The target was a type II toxin-antitoxin system VapC family toxin from Myxococcota.

Target sequence: MLLDTCALLWLVGDPARLSARRARAALESTETEAYVSAISGFEIAVKHQKGKLSLPLPPRGWLAQAFVAYVLRELPITLQIAALGPEVRVSHADPCDRMIVATAQLHGVPVMTSDHLISACKDIEIIW

Starting binder sequence: MERYEPELEALMDSAVERLRRRYGGTDPEEILREPYEEALANADEEEASFLRAFMARLREKLA

All structures here were modeled, and every effect on binding is a prediction drawn from them rather than a measurement.

## Candidate 1: R18F

R18F, in the binder's first helix, was predicted to enhance affinity. The starting design could not be placed reliably on the target, whereas the new Phe18 settled against target Leu11, Leu27 and Tyr70. An aromatic ring probably suited this hydrophobic patch better than a charged arginine. This candidate became the template, the design on which the next substitution was made.

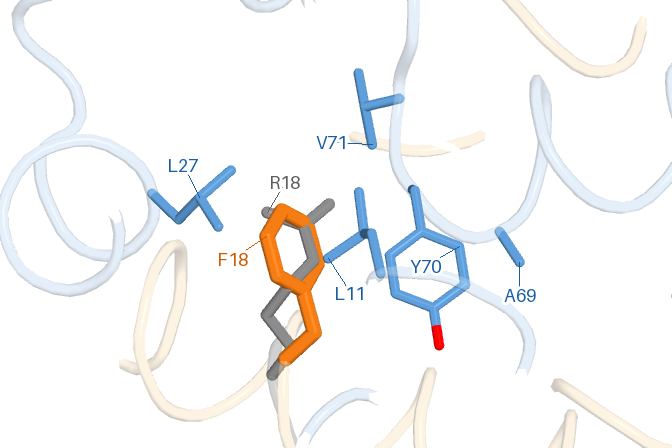
R18F with target Leu11, Leu27, Ala69, Tyr70 and Val71, showing the old side chain in gray, the new in orange and target residues in blue. In every panel, a dashed line is a polar contact in that particular model; only those that persist from model to model count as bonds in the text.

## Candidate 2: E38R

There was reason to expect that E38R, in the second helix, made binding stronger. Neither glutamate nor arginine held a consistent contact with the target at this stage, so the contacts did not explain the benefit of reversing the charge. The substitution joined the template.

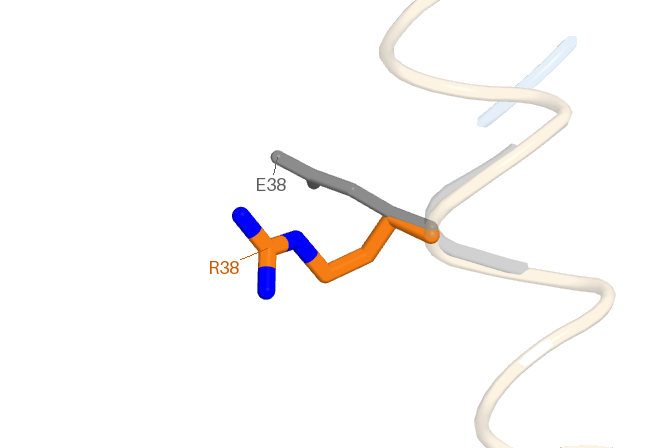
E38R, with no target residue near enough to be drawn.

## Candidate 3: R21Y

The R21Y variant, altered in the first helix, was predicted to bind more weakly than the template. Binder Arg21 had formed a salt bridge with target Glu28, despite the like charge of target Arg24 nearby. Tyrosine still lay against Glu28 but could not pair with its charge, a likely cause of the decline. Binder Phe18 also lost target Leu11, and Arg21 was retained.

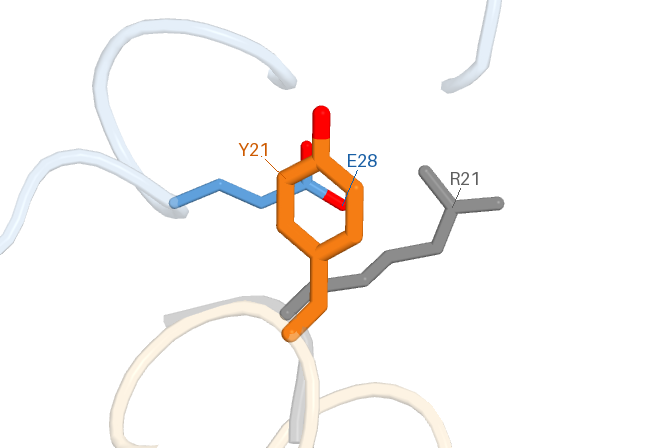
R21Y beside target Glu28.

## Candidate 4: L58I

What L58I was predicted to produce was weaker binding. Leu58, in the binder's third helix, had rested on target Ala69, and isoleucine did not maintain that contact, perhaps because it branches closer to the backbone. Binder Leu51 picked up target Gln65, but binder Arg22 lost its hydrogen bond to the backbone of target Ala26. Leucine stayed.

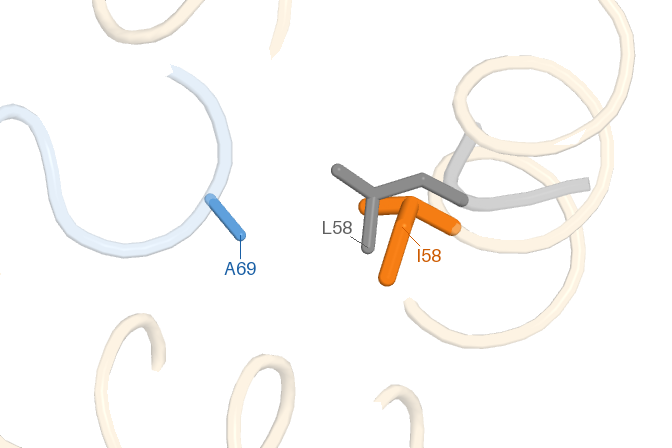
L58I with target Ala69.

## Candidate 5: L51S

Under L51S, also in the third helix, predicted binding was better. Leucine had leaned on target Ala64, while serine hydrogen-bonded to target Gln65. Binder Phe50 gained packing against that glutamine too, although binder Phe54 came off target Ala69. A small polar side chain may have let the helix sit more favorably around Gln65. Ser51 was carried forward.

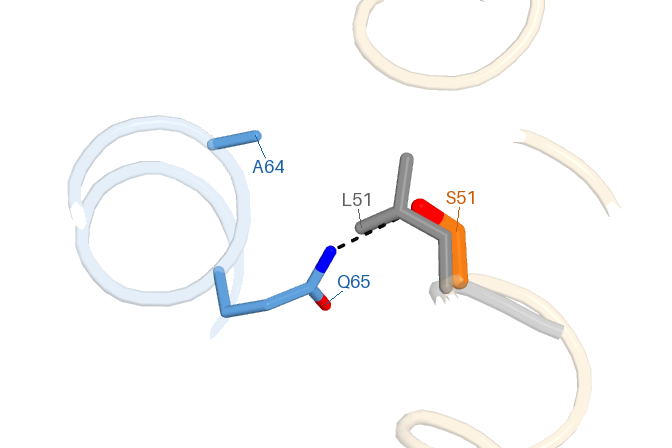
L51S near target Ala64 and Gln65.

## Candidate 6: Y36K

In the modeled complex, Y36K was an affinity-reducing change. Tyr36, in the binder's second helix, had only grazed target Val68, and lysine made no lasting contact. Binder Met55 moved onto Val68, while binder Arg22 lost its bond to the backbone of target Ala26. These shifts suggested that the tyrosine helped position other parts of the binder. The template was unchanged.

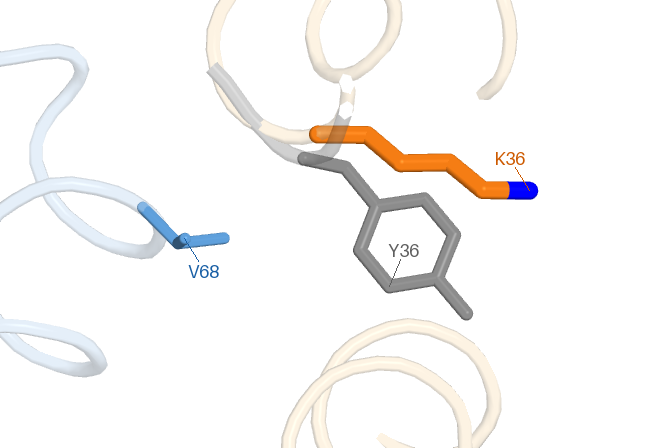
Y36K with target Val68.

## Candidate 7: S14W

S14W, in the first helix, was expected to make binding much weaker. Serine had brushed target Pro15 and Tyr70, whereas tryptophan pressed against both and reached target Leu11 and Arg24. Its neighbors were disturbed: binder Ala15 lost a backbone hydrogen bond to target Tyr70, Phe18 traded target Leu11 for Glu28, and Arg22 lost its bond to target Ala26. The bulky indole seemingly displaced interactions worth more than its own, and it was not kept.

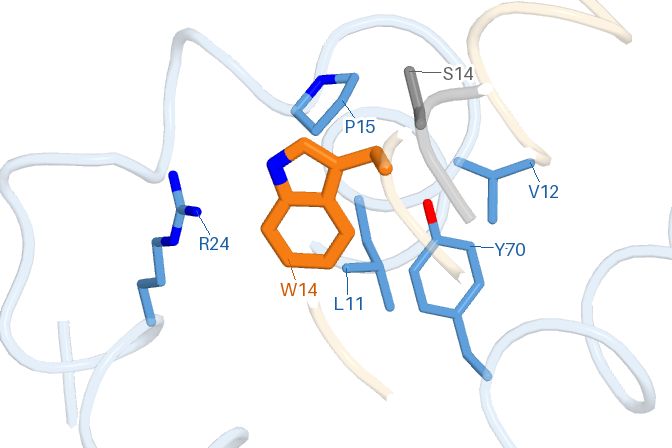
S14W among target Leu11, Val12, Pro15, Arg24 and Tyr70.

## Candidate 8: Y36I

The Y36I variant was predicted to bind far more weakly than the template. Like tyrosine, isoleucine only skimmed target Val68. Binder Met55 again gained Val68, and binder Arg22 lost its packing on target Thr30. These modest changes hardly explained so large a drop, but with both lysine and isoleucine faring worse, the aromatic ring may have been supporting the binder's own fold. Tyr36 remained.

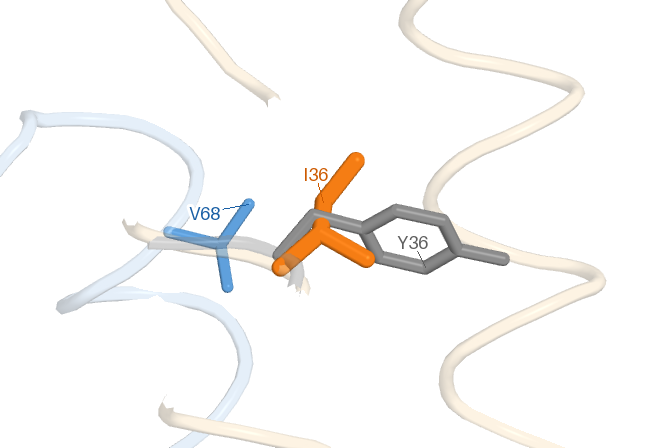
Y36I with target Val68.

## Candidate 9: I31L

I31L, in the second helix, left predicted binding essentially unaltered. Leucine made fuller contact with target Val71, which isoleucine had scarcely reached, but the extra hydrophobic packing brought no evident benefit. The template kept Ile31.

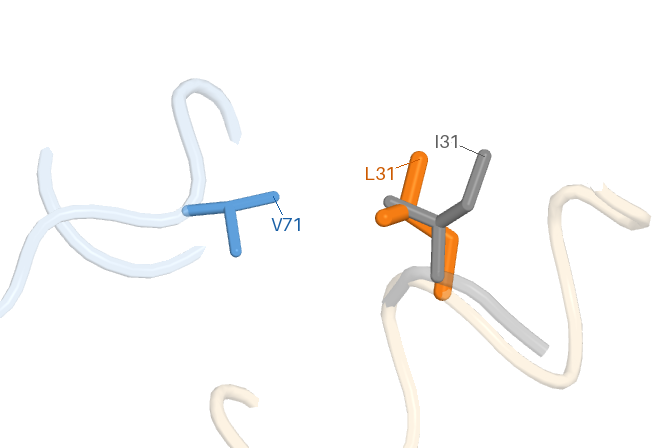
I31L beside target Val71.

## Candidate 10: R22H

Under R22H, computed binding was far worse. From the binder's first helix, Arg22 had hydrogen-bonded to the backbone of target Ala26, Leu27, Ser29 and Thr32, lying along the stretch from Leu27 to Thr30 where a helix gives way to a loop. With histidine, the complex no longer had a dependable modeled arrangement. A shorter, mostly neutral side chain probably could not satisfy the backbone carbonyls there. It was set aside.

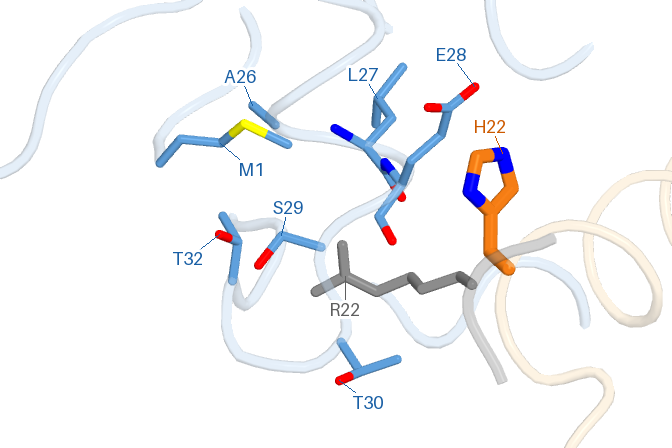
R22H with target Met1, Ala26, Leu27, Glu28, Ser29, Thr30 and Thr32.

## Candidate 11: R22K

R22K was predicted to be a strongly affinity-enhancing change. Lysine kept the hydrogen bonds to the backbone of target Leu27 and Thr32 and the packing on Glu28 and Ser29, giving up arginine's other contacts. Binder Phe18 gained target Glu28, while binder Tyr23 left target Thr30. The site appeared to favor a long, positively charged side chain, with lysine's compact tip perhaps fitting better than the broad guanidinium group. This became the template.

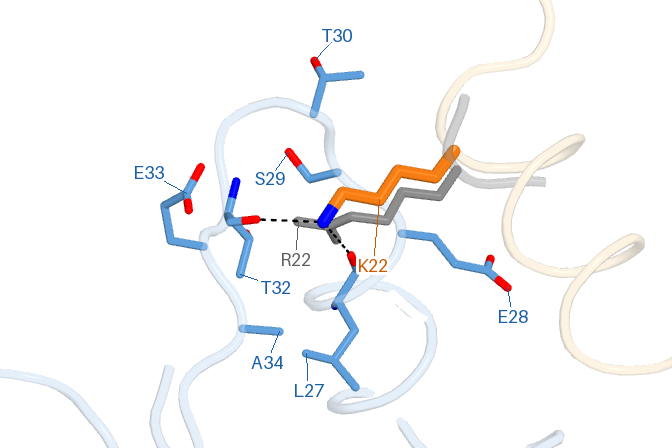
R22K with target Leu27, Glu28, Ser29, Thr30, Thr32, Glu33 and Ala34.

## Candidate 12: E5M

There was reason to expect that E5M made binding neither stronger nor weaker. Glu5, in a loop near the binder's N-terminus, had been in marginal contact with target Pro56, and methionine found no regular partner. The position seemed peripheral, and glutamate was left in place.

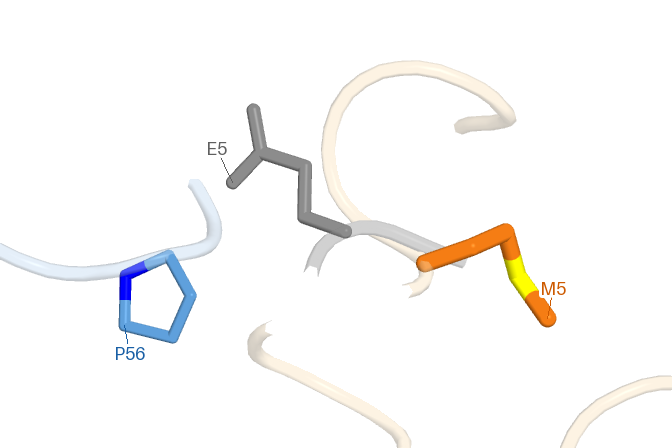
E5M near target Pro56.

## Candidate 13: F54H

The F54H variant, altered in the third helix, was expected to show weaker binding than the template. Histidine preserved phenylalanine's packing on target Gln65 and added a hydrogen bond to it, so the contacts alone did not account for the loss. Possibly the bond failed to repay the cost of partly burying a more polar ring. Phe54 stayed.

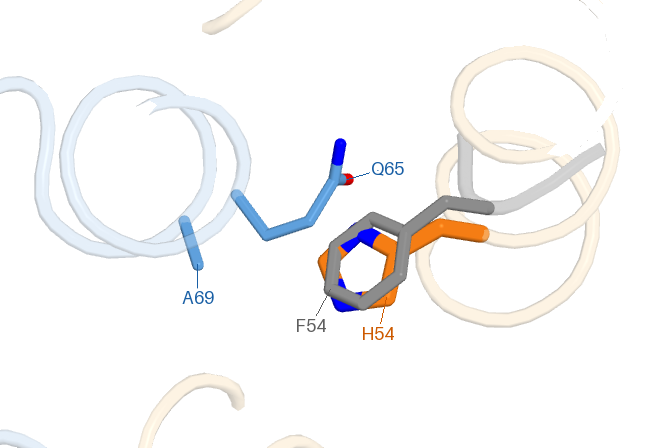
F54H with target Gln65 and Ala69.

## Candidate 14: L58F

What L58F produced was roughly unchanged predicted binding. Phenylalanine rested on target Ala69 just as leucine had. Taken with the isoleucine result, this suggested that reaching Ala69 mattered, while additional bulk offered nothing. The template kept leucine.

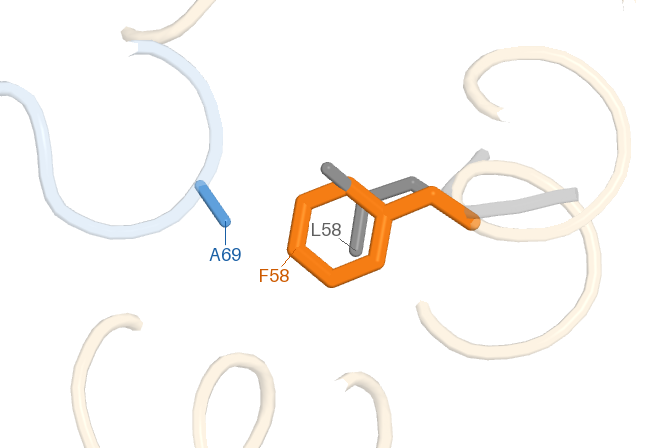
L58F against target Ala69.

## Candidate 15: R38K

Under R38K, modeled binding was largely unaffected. In the current template, binder Arg38 hydrogen-bonded to the backbone of target Leu72, while lying close to the like charge of target Arg73. Lysine held no steady contact, so the lost bond and the relieved repulsion may have canceled, or neither mattered much. Arg38 was retained.

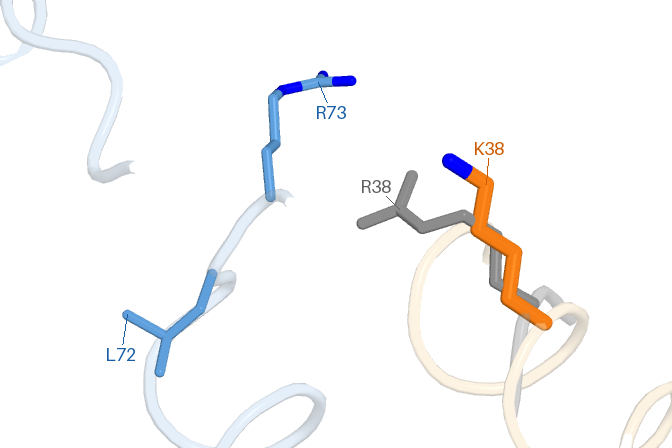
R38K near target Leu72 and Arg73.

## Candidate 16: F18H

F18H was computed to reduce affinity. Binder Phe18 had spanned target Leu11, Leu27, Glu28 and Tyr70, and of these histidine held on to only Leu27 and Tyr70. Binder Lys22 gained a hydrogen bond to the backbone of target Ser29, but the smaller, more polar ring probably covered the hydrophobic patch less well. Phenylalanine remained.

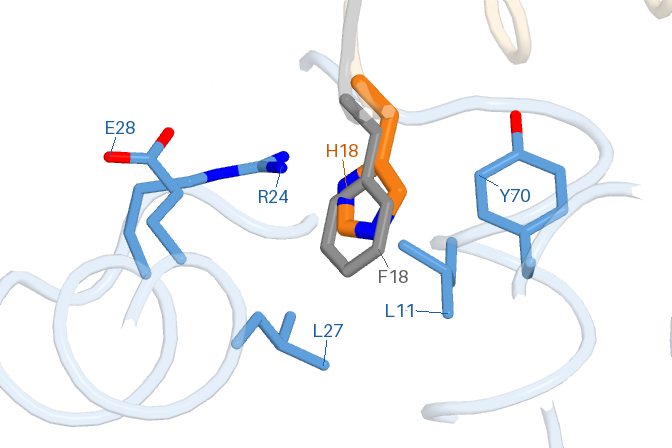
F18H among target Leu11, Arg24, Leu27, Glu28 and Tyr70.

## Candidate 17: S51R

S51R was expected to make binding much weaker. Arginine gave up serine's hydrogen bond to target Gln65, lay against target Ala64 as leucine once had, and brought its positive charge close to target Arg60. Repulsion probably compounded the lost bond, and the substitution was not adopted.

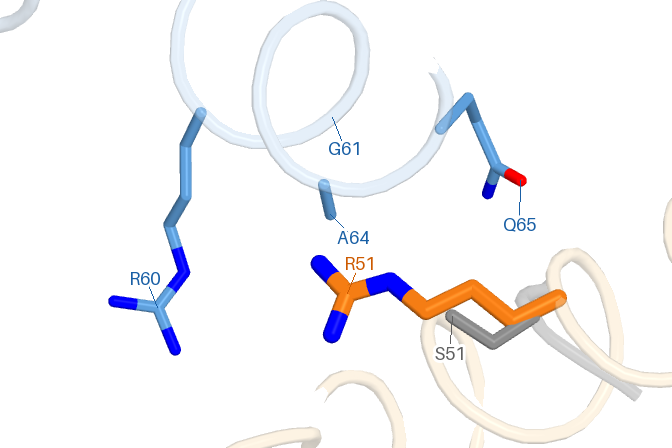
S51R with target Arg60, Gly61, Ala64 and Gln65.

## What the predictions favored

The best design overall was candidate 11, which combined R18F, E38R, L51S and R22K. Its modeled interface was confident, and its predicted binding was far better than that of the starting design.

Final binder sequence: MERYEPELEALMDSAVEFLRRKYGGTDPEEILREPYERALANADEEEASFSRAFMARLREKLA

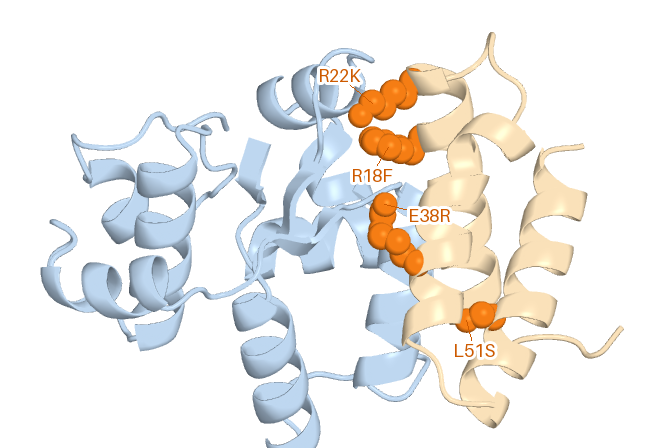
The final complex, with the target in pale blue, the binder in pale orange and side chains that differ from the start as orange spheres.

On the binder's first helix, the predictions favored a hydrophobic aromatic ring at position 18 to cover target Leu11, Leu27 and Tyr70. Beside it they favored arginine at 21 to pair with target Glu28, and lysine at 22 to bond to the backbone of target Leu27 and Thr32. Serine was much preferred to tryptophan at 14, apparently leaving room for binder Ala15 to bond to target Tyr70.

On the third helix, they favored a small hydrogen-bonding residue at 51 and phenylalanine at 54, both facing target Gln65, with leucine or phenylalanine at 58 to reach target Ala69. On the second, they favored tyrosine at 36, despite its minimal contact, and either arginine or lysine at 38. Salt bridges from binder Glu34 to target Arg73 and from binder Glu47 to target Arg60 also featured in the final model, along with packing by binder Leu8 and Phe50 on target Leu57, though none of these was tested by substitution.

The choices to avoid, by these predictions, were histidine at 18, 22 or 54, tyrosine at 21, great bulk at 14, lysine or isoleucine at 36, isoleucine at 58, and arginine at 51 near target Arg60. Added contacts alone did not reliably improve predicted binding, and a side chain's fit with its neighbors seemed to count for more.